The target is a helix-turn-helix transcriptional regulator from Rhizobiaceae, or possibly one domain of it. The site is a largely hydrophobic, helical surface bordered by loops and polar side chains.

Target sequence: MIKVLEGRWKLPILLRLSRGGPMRFSDLARSIPDISKRMLSQQLKQMQIDGLVRRITADATLTRVEYQLTDWGKGLKPSLASLVEWAQKAPRHGKHAKKACHQTRLPPGDM

Starting binder: PPSPYEVAILRLRELVEEGEVEAEDIEIFEALSPERRREFERNMRELVRALRRSASPATPERILRAVLIYIVKTLRSNQ

In silico complex, binder last:
């Protein structure tokens, strides 16, 4: 459920594609740790539906499939990169708020 | 009108109830300093503005959800 639909993978995929031109499926899969090929294929298909990514098929030779960001997807890059960098930045005033953050016992919403 | 941080908090709590994230995942985000909250809000406003150029209104919600999940897990792993 969480793995299939969620943003664990979409930001990494988008950021990898934002670095340059088209990438082949296999190269993209290799560049993102721990993603399965099935998950990557599913995420790319959804990102195509969302208008973030387009698929480029090489002619005639069967399997030269590459992916790149659409212009709209490229337009999101600055904002997404800023949020990612902000989230990765170590806090300078640096106290974490709580040590009792281990509450996996909290009932998760089952809805 | 709620700030982008307040909206994000409410949305993240819904995601915890839905089982998409754990309650521990959002605790660092809930405890952000005022300075970090302002930085988040500035960055989030930029993203929302970029998303309004979407060809489909349904797309912004899916992207915002993915961003929030990524952010809270990244914050947790970085503590």
């Amino acid at each position: 459920m969480i793995k299939v639909l969620e943003g664990r993978w979409k930001l990494p995929i988008l950021l990898r594609l934002s670095r340059g031109g088209p990438m082949r499926f296999s190269d993209l899969a290799r560049s993102i740790p721990d993603i399965s090929k099935r998950m990557l294929s599913q995420q790319l298909k959804q990102m195509q539906i969302d208008g973030l990514v387009r698929r480029i098929t090489a002619d005639a030779t069967l399997t030269r499939v590459e992916y790149q960001l659409t212009d709209w997807g490229k337009g999101l890059k600055p904002s997404l990169a800023s949020l990612v960098e902000w989230a990765q930045k170590a806090p300078r005033h640096g106290k974490h708020a709580k040590k009792a953050c281990h509450q996996t016992r909290l009932p998760p919403g089952d809805m | 009108p709620p700030s982008p941080y307040e909206v994000a908090i409410l949305r993240l709590r819904e995601l915890v109830e839905e089982g998409e994230v754990e309650a521990e995942d959002i605790e660092i985000f809930e405890a952000l300093s005022p300075e970090r909250r302002r930085e988040f809000e500035r960055n989030m406003r930029e993203l929302v503005r970029a998303l309004r150029r979407s060809a489909s209104p349904a797309t912004p919600e899916r992207i915002l959800r993915a961003v929030l999940i990524y952010i809270v897990k990244t914050l947790r792993s970085n503590q």

The 79-residue minibinder lays its helices 3 and 4 along the target's W72, L76, L80, L83 and W86, with helix 4 also reaching L11 and D50. Every structure and every effect on binding described here is computed, not measured. Each trial mutates the binder and is compared with the incumbent, the best design so far.

Trial 1 makes E27->Q, and predicted binding is essentially unchanged. Neither the acid nor the amide at this helix 2 position holds a contact with the target, so the charge probably matters little. Elsewhere, the binder's I69 settles against the target's G7. The starting design remains the incumbent.

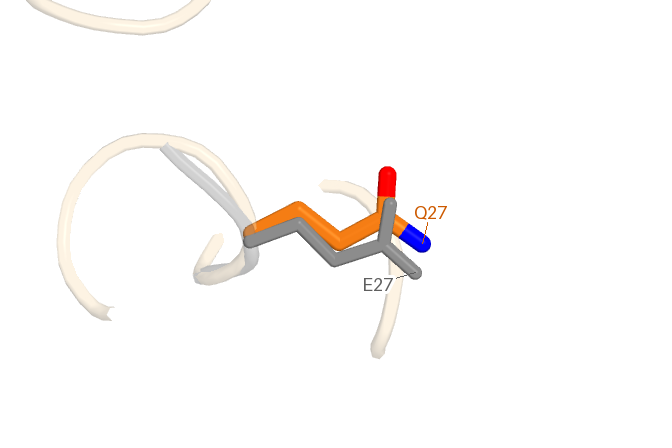
E27->Q, with the old binder laid onto the new pose and no target residue near enough to draw; close-ups show old side chains in gray, new ones in orange and target residues in blue. Each close-up shows one of several predicted models, with close polar atoms joined by dashes; the text follows the consensus of the predictions, so the two can differ.

In trial 2, L32->W/L51->V/T74->I is predicted to bind about as well as the incumbent and is set aside. The loop tryptophan rests on the target's W86, as leucine did. In helix 4, I74 adds the target's V84 to its contacts with A87 and Q88, but the shorter V51 in helix 3 keeps L76 and loses W72. Gains and losses may cancel.

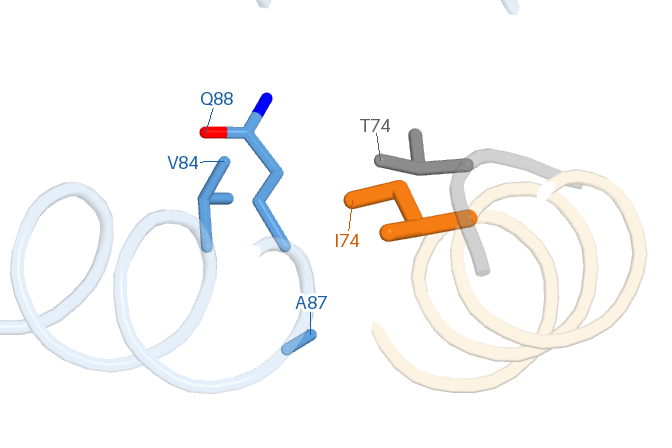
T74->I beside the target's V84, A87 and Q88.

Trial 3, E27->Y/S33->Q/A50->V, also leaves predicted binding level and is not kept. In helix 3, V50 packs against the target's L76, which alanine only grazed. The loop residue Q33 reaches the target's H93, while Y27 finds no partner. The binder shifts, however, and its E39 and E46 lose hydrogen bonds, perhaps offsetting the added packing.

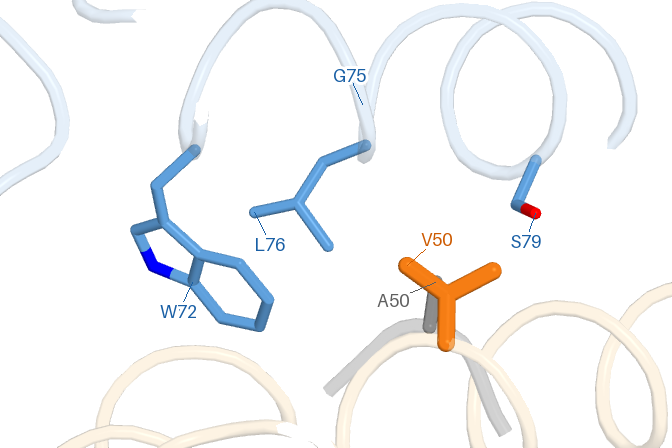
A50->V beside the target's W72, G75, L76 and S79.

With E35->L in trial 4, the binding prediction hardly moves, and the incumbent stays. Although it belongs to helix 3, this position makes no lasting contact in either form, so the leucine apparently has nothing to bury itself against.

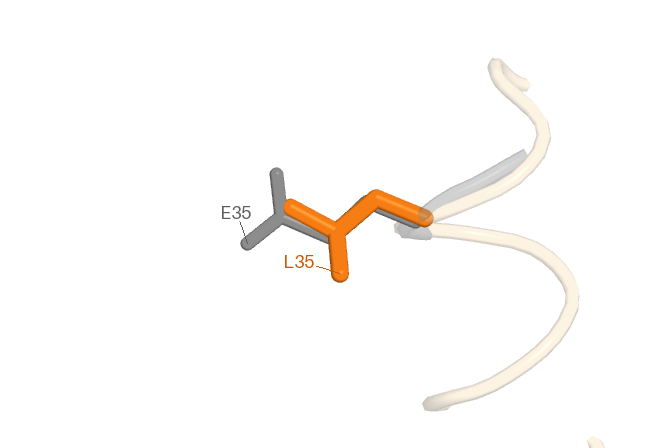
E35->L, with the old binder laid onto the new pose and no target residue near enough to draw.

Trial 5 introduces L47->F/L51->Y/R65->W, which is predicted to bind much as before and is dropped. In helix 3, F47 retains leucine's contacts with the target's S79, L80 and L83 and adds L76. Y51 keeps the target's W72 and L76 and gains a backbone hydrogen bond with W72. Position 65 stays clear of the target. The rings seem to fit, but bring no net benefit.

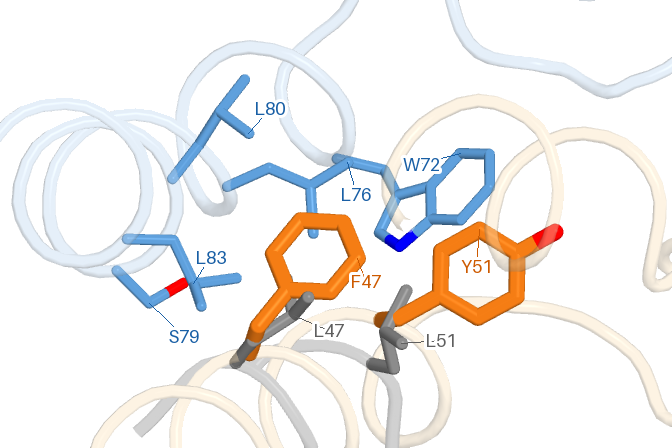
L47->F/L51->Y among the target's W72, L76, S79, L80 and L83.

A50->E, in trial 6, makes no appreciable difference to predicted binding and is not adopted. Glutamate reaches the target's L76 and forms a backbone hydrogen bond with W72, while the binder's E46 loses its own with S79. Tolerance of a charge suggests that position 50 is partly exposed.

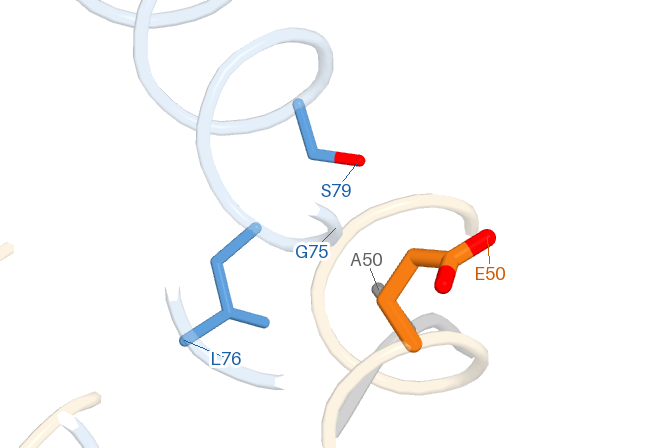
A50->E beside the target's G75, L76 and S79.

Trial 7 combines N43->K/A50->L/A55->P, and the design is predicted to bind more tightly. In helix 3, K43 keeps asparagine's packing on the target's S82 and L83, extends it to W86 and hydrogen-bonds to S82. Lysine plausibly suits this spot because its hydrocarbon stem can cover nonpolar groups while its tip meets a hydroxyl. L50 lies against the target's L76, and the loop residue P55 meets W72, with which alanine had no stable contact. The credit cannot be divided, and all three mutations enter the new incumbent.

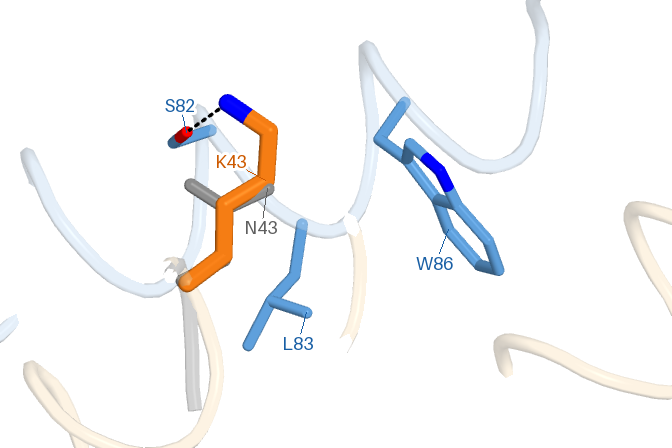
N43->K beside the target's S82, L83 and W86.

Trial 8, E35->F/L47->Q/R53->K, is predicted to bind far more weakly and is discarded. Q47 hydrogen-bonds to the target's S79 but brings a polar amide against L80 and L83, and the binder's L50 loses its hold on L76. F35 picks up the target's K95, and K53, like arginine, only brushes W72. The cost of burying the amide is a likely explanation, though it is not tested alone.

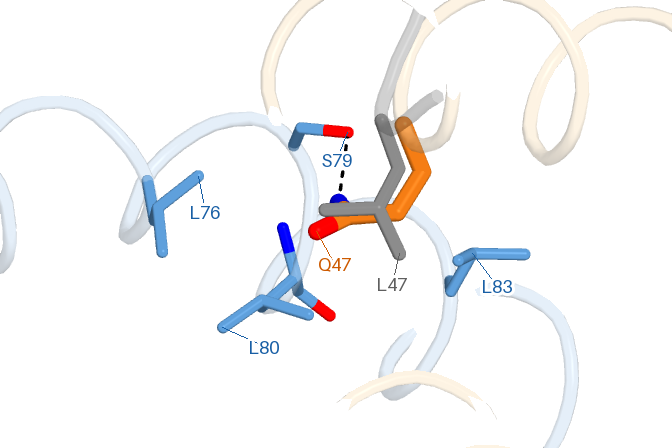
L47->Q among the target's L76, S79, L80 and L83.

In trial 9, L47->F/A66->H/N78->Y is predicted to bind more weakly, so the incumbent stands. F47 makes the same contacts as in trial 5, but the binder's L50 now loses the target's L76. In helix 4, H66 presses on the target's G7 and K10, which alanine scarcely reached, and Y78 forfeits asparagine's hydrogen bonds to the backbone of A87 and Q88. Since F47 was tolerated earlier, the cause may be the other mutations or its new neighbors.

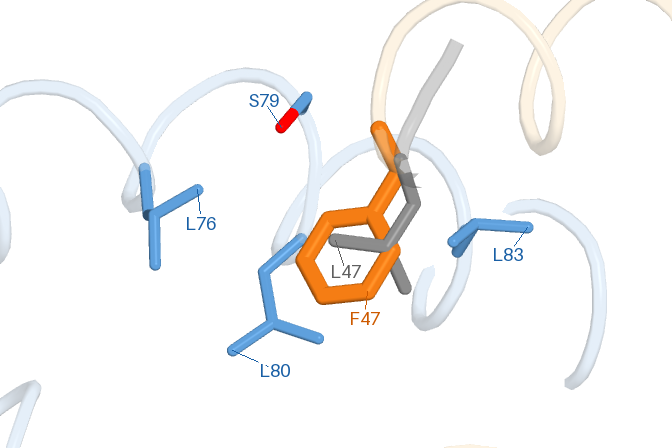
L47->F among the target's L76, S79, L80 and L83.

Trial 10 makes T59->A in helix 4, and this design is predicted to bind more tightly. Alanine gives up threonine's hydrogen bond to the target's D50 but still packs on D50 and W72, and the binder's S56 now meets D50 too. The smaller side chain may let the adjoining loop sit closer, which could be worth more than a hydrogen bond that competes with water. A59 is carried forward.

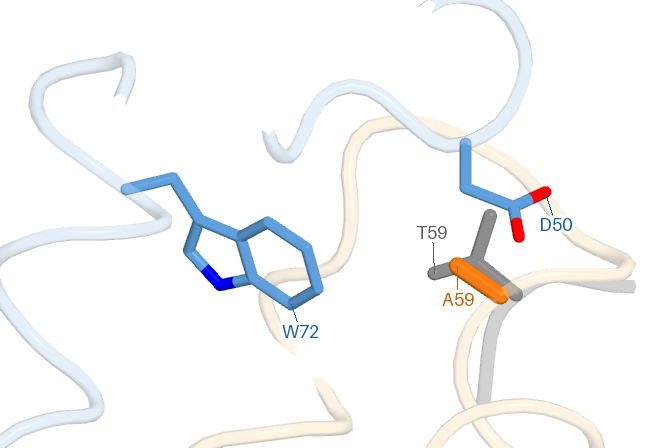
T59->A beside the target's D50 and W72.

Predicted binding holds steady in trial 11, with S54->A, and serine is retained. Both small residues pack from the loop onto the target's W72, so the hydroxyl appears dispensable.

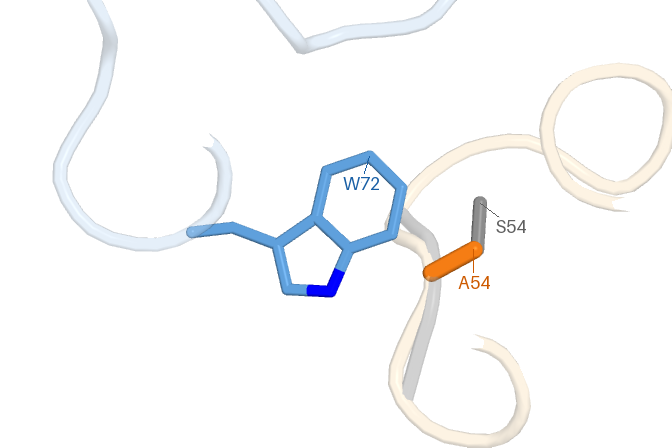
S54->A beside the target's W72.

Trial 12, E20->Q/R53->G/N78->Q, is predicted to bind on a par with the incumbent and is not kept. The loop residue Q20 exchanges a hydrogen bond to the backbone of the target's G7 for packing on K3 and V4. Q78 still touches the target's Q88 but loses the hydrogen bond to its backbone. Position 53 remains marginal to the target's W72 even without a side chain.

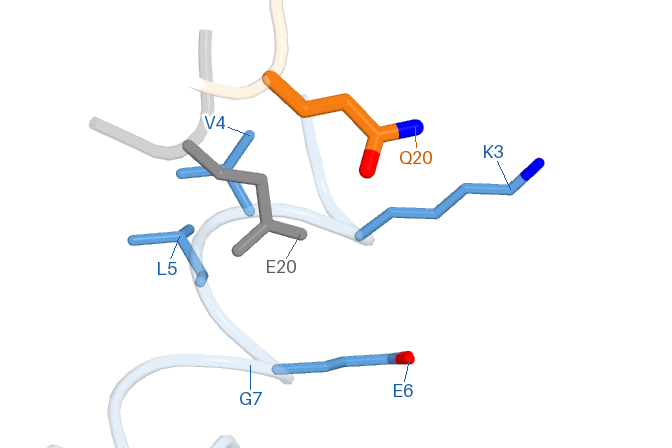
E20->Q beside the target's K3, V4, L5, E6 and G7.

For E27->F/F40->V/K43->M, in trial 13, predicted binding is again about the same, and the incumbent stays. In helix 3, V40 keeps the target's W86 but no longer reaches L83. M43 preserves lysine's packing on the target's S82, L83 and W86 without the hydrogen bond, hinting that a long stem can suffice. F27 stays out of contact.

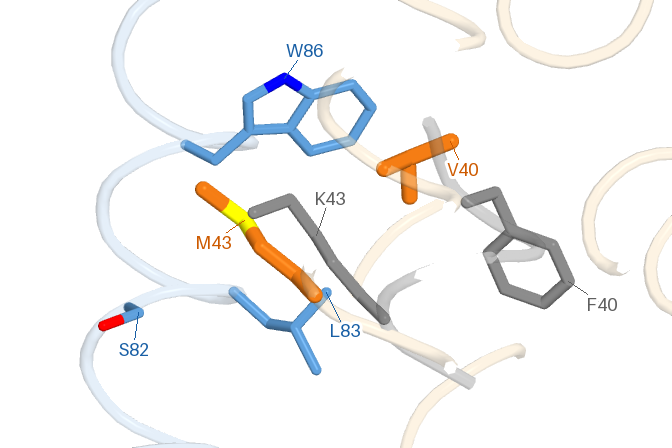
F40->V/K43->M beside the target's S82, L83 and W86.

Trial 14 brings A31->V/L47->I/A59->N, which is predicted to bind much more weakly and is rejected. I47 loses contact with the target's L80 and the backbone hydrogen bond with S79. N59 leaves the target's D50 and W72, and the binder's P55 also comes off W72. Position 31 in helix 2 touches nothing before or after. Either interface mutation, or both, could be responsible.

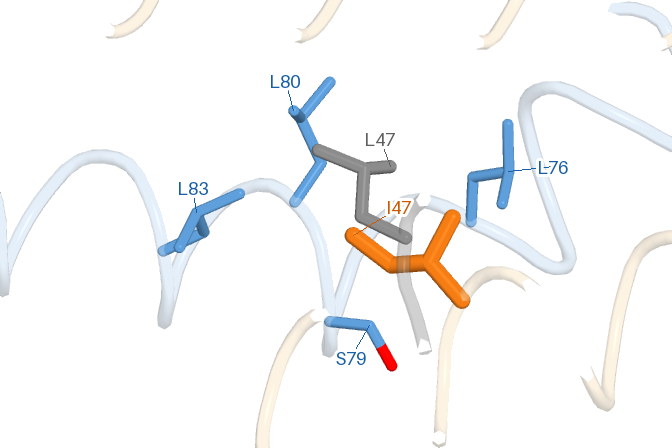
L47->I among the target's L76, S79, L80 and L83.

With R11->V/E20->Q/R53->G, trial 15 is predicted to bind more tightly and becomes the incumbent. Position 11 in helix 1 has no regular target contact in either form, Q20 keeps glutamate's hydrogen bond to the backbone of the target's G7, and G53 still only skims W72. The contacts do not explain the gain. Trial 12 shared two of these mutations but also changed N78, so V11 cannot be singled out.

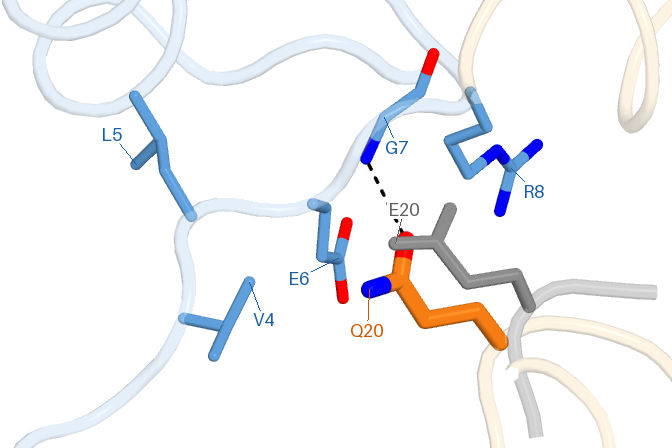
E20->Q beside the target's V4, L5, E6, G7 and R8.

In trial 16, Q20->G/L47->I/L51->F is predicted to bind far more weakly and is abandoned. G20 loses the hydrogen bond to the target's G7, and F51 gives up leucine's packing on W72 and L76. I47 reaches the target's L80 this time but again lacks the backbone hydrogen bond with S79. Isoleucine branches close to the backbone and may fit poorly here, though it never appears alone. Ring size by itself is an unlikely explanation at position 51, where tyrosine was tolerated.

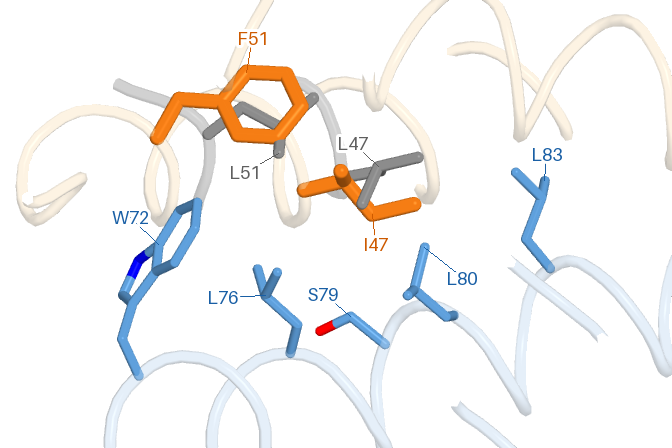
L47->I/L51->F among the target's W72, L76, S79, L80 and L83.

Trial 17, E39->I, yields no real change in predicted binding, and glutamate stays. Isoleucine at this helix 3 position packs on the target's W86 but loses the hydrogen bond to it and the salt bridge with K89. Those polar links may add little, or nonpolar packing may compensate.

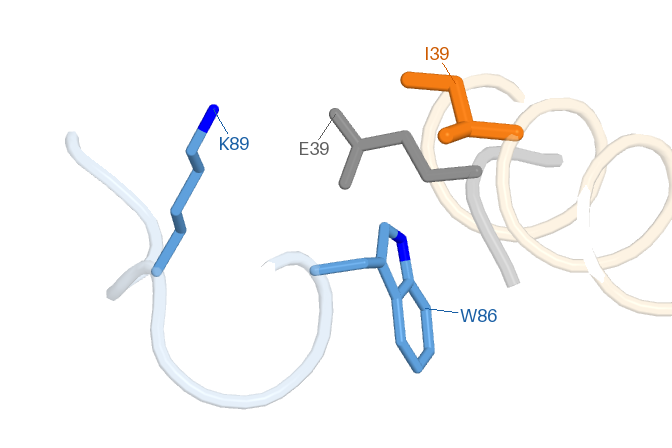
E39->I beside the target's W86 and K89.

Trial 18 makes E39->D/V67->S/I71->L, which is predicted to bind more weakly and is not adopted. D39 still touches the target's W86 but loses the same polar links as isoleucine did. In helix 4, L71 preserves contact with the target's L83 and A87, while S67 packs on L11 in the leucine-rich patch that valine grazed. The binder's Q20 and K43 also lose their hydrogen bonds. Given trial 17, these wider losses or a hydroxyl in nonpolar surroundings are likelier causes than the missing salt bridge.

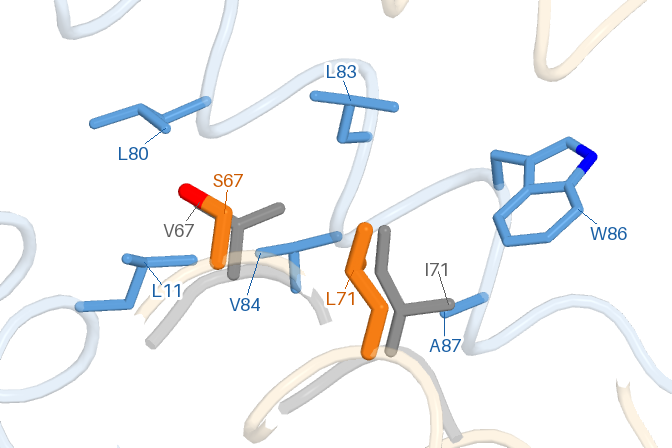
V67->S/I71->L among the target's L11, L80, L83, V84, W86 and A87.

The best design is therefore that of trial 15, carrying R11->V/E20->Q/N43->K/A50->L/R53->G/A55->P/T59->A. It is predicted to bind far more tightly than the starting design, with a confidently modelled interface.

Final binder: PPSPYEVAILVLRELVEEGQVEAEDIEIFEALSPERRREFERKMRELVRLLRGSPSPAAPERILRAVLIYIVKTLRSNQ

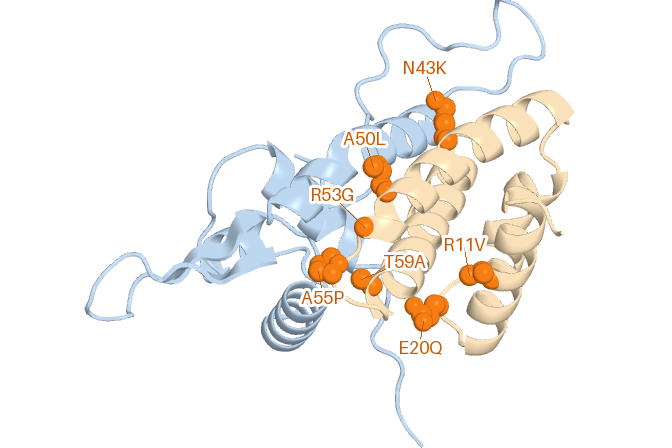
The final complex, with the target in pale blue, the binder in pale orange and side chains that differ from the start as orange spheres.

For this target, the predictions favor continuous nonpolar cover from W72 to A87. The binder's L47 lies on the target's L80 and L83, L50 and L51 on L76, and F29, L32, F40 and L75 around W86. The binder's Y70 and I71, with T74, extend that cover across the target's L11, V84 and A87. Near the target's W72 and D50, compact residues are favored, including P55 and especially A59, the only gain traced to a single mutation. Position 43 appears to suit a long side chain, lysine or methionine.

Polar groups fit at the rim, where the binder's R62 pairs with the target's D50, and Q20 and N78 hydrogen-bond to the target's backbone. The predictions advise caution over glutamine or isoleucine at binder position 47, asparagine at 59 and serine at 67, although each was tried only in combination. They give little reason to enlarge side chains already in contact, or to add hydrophobic ones at outlying positions such as 27 and 35.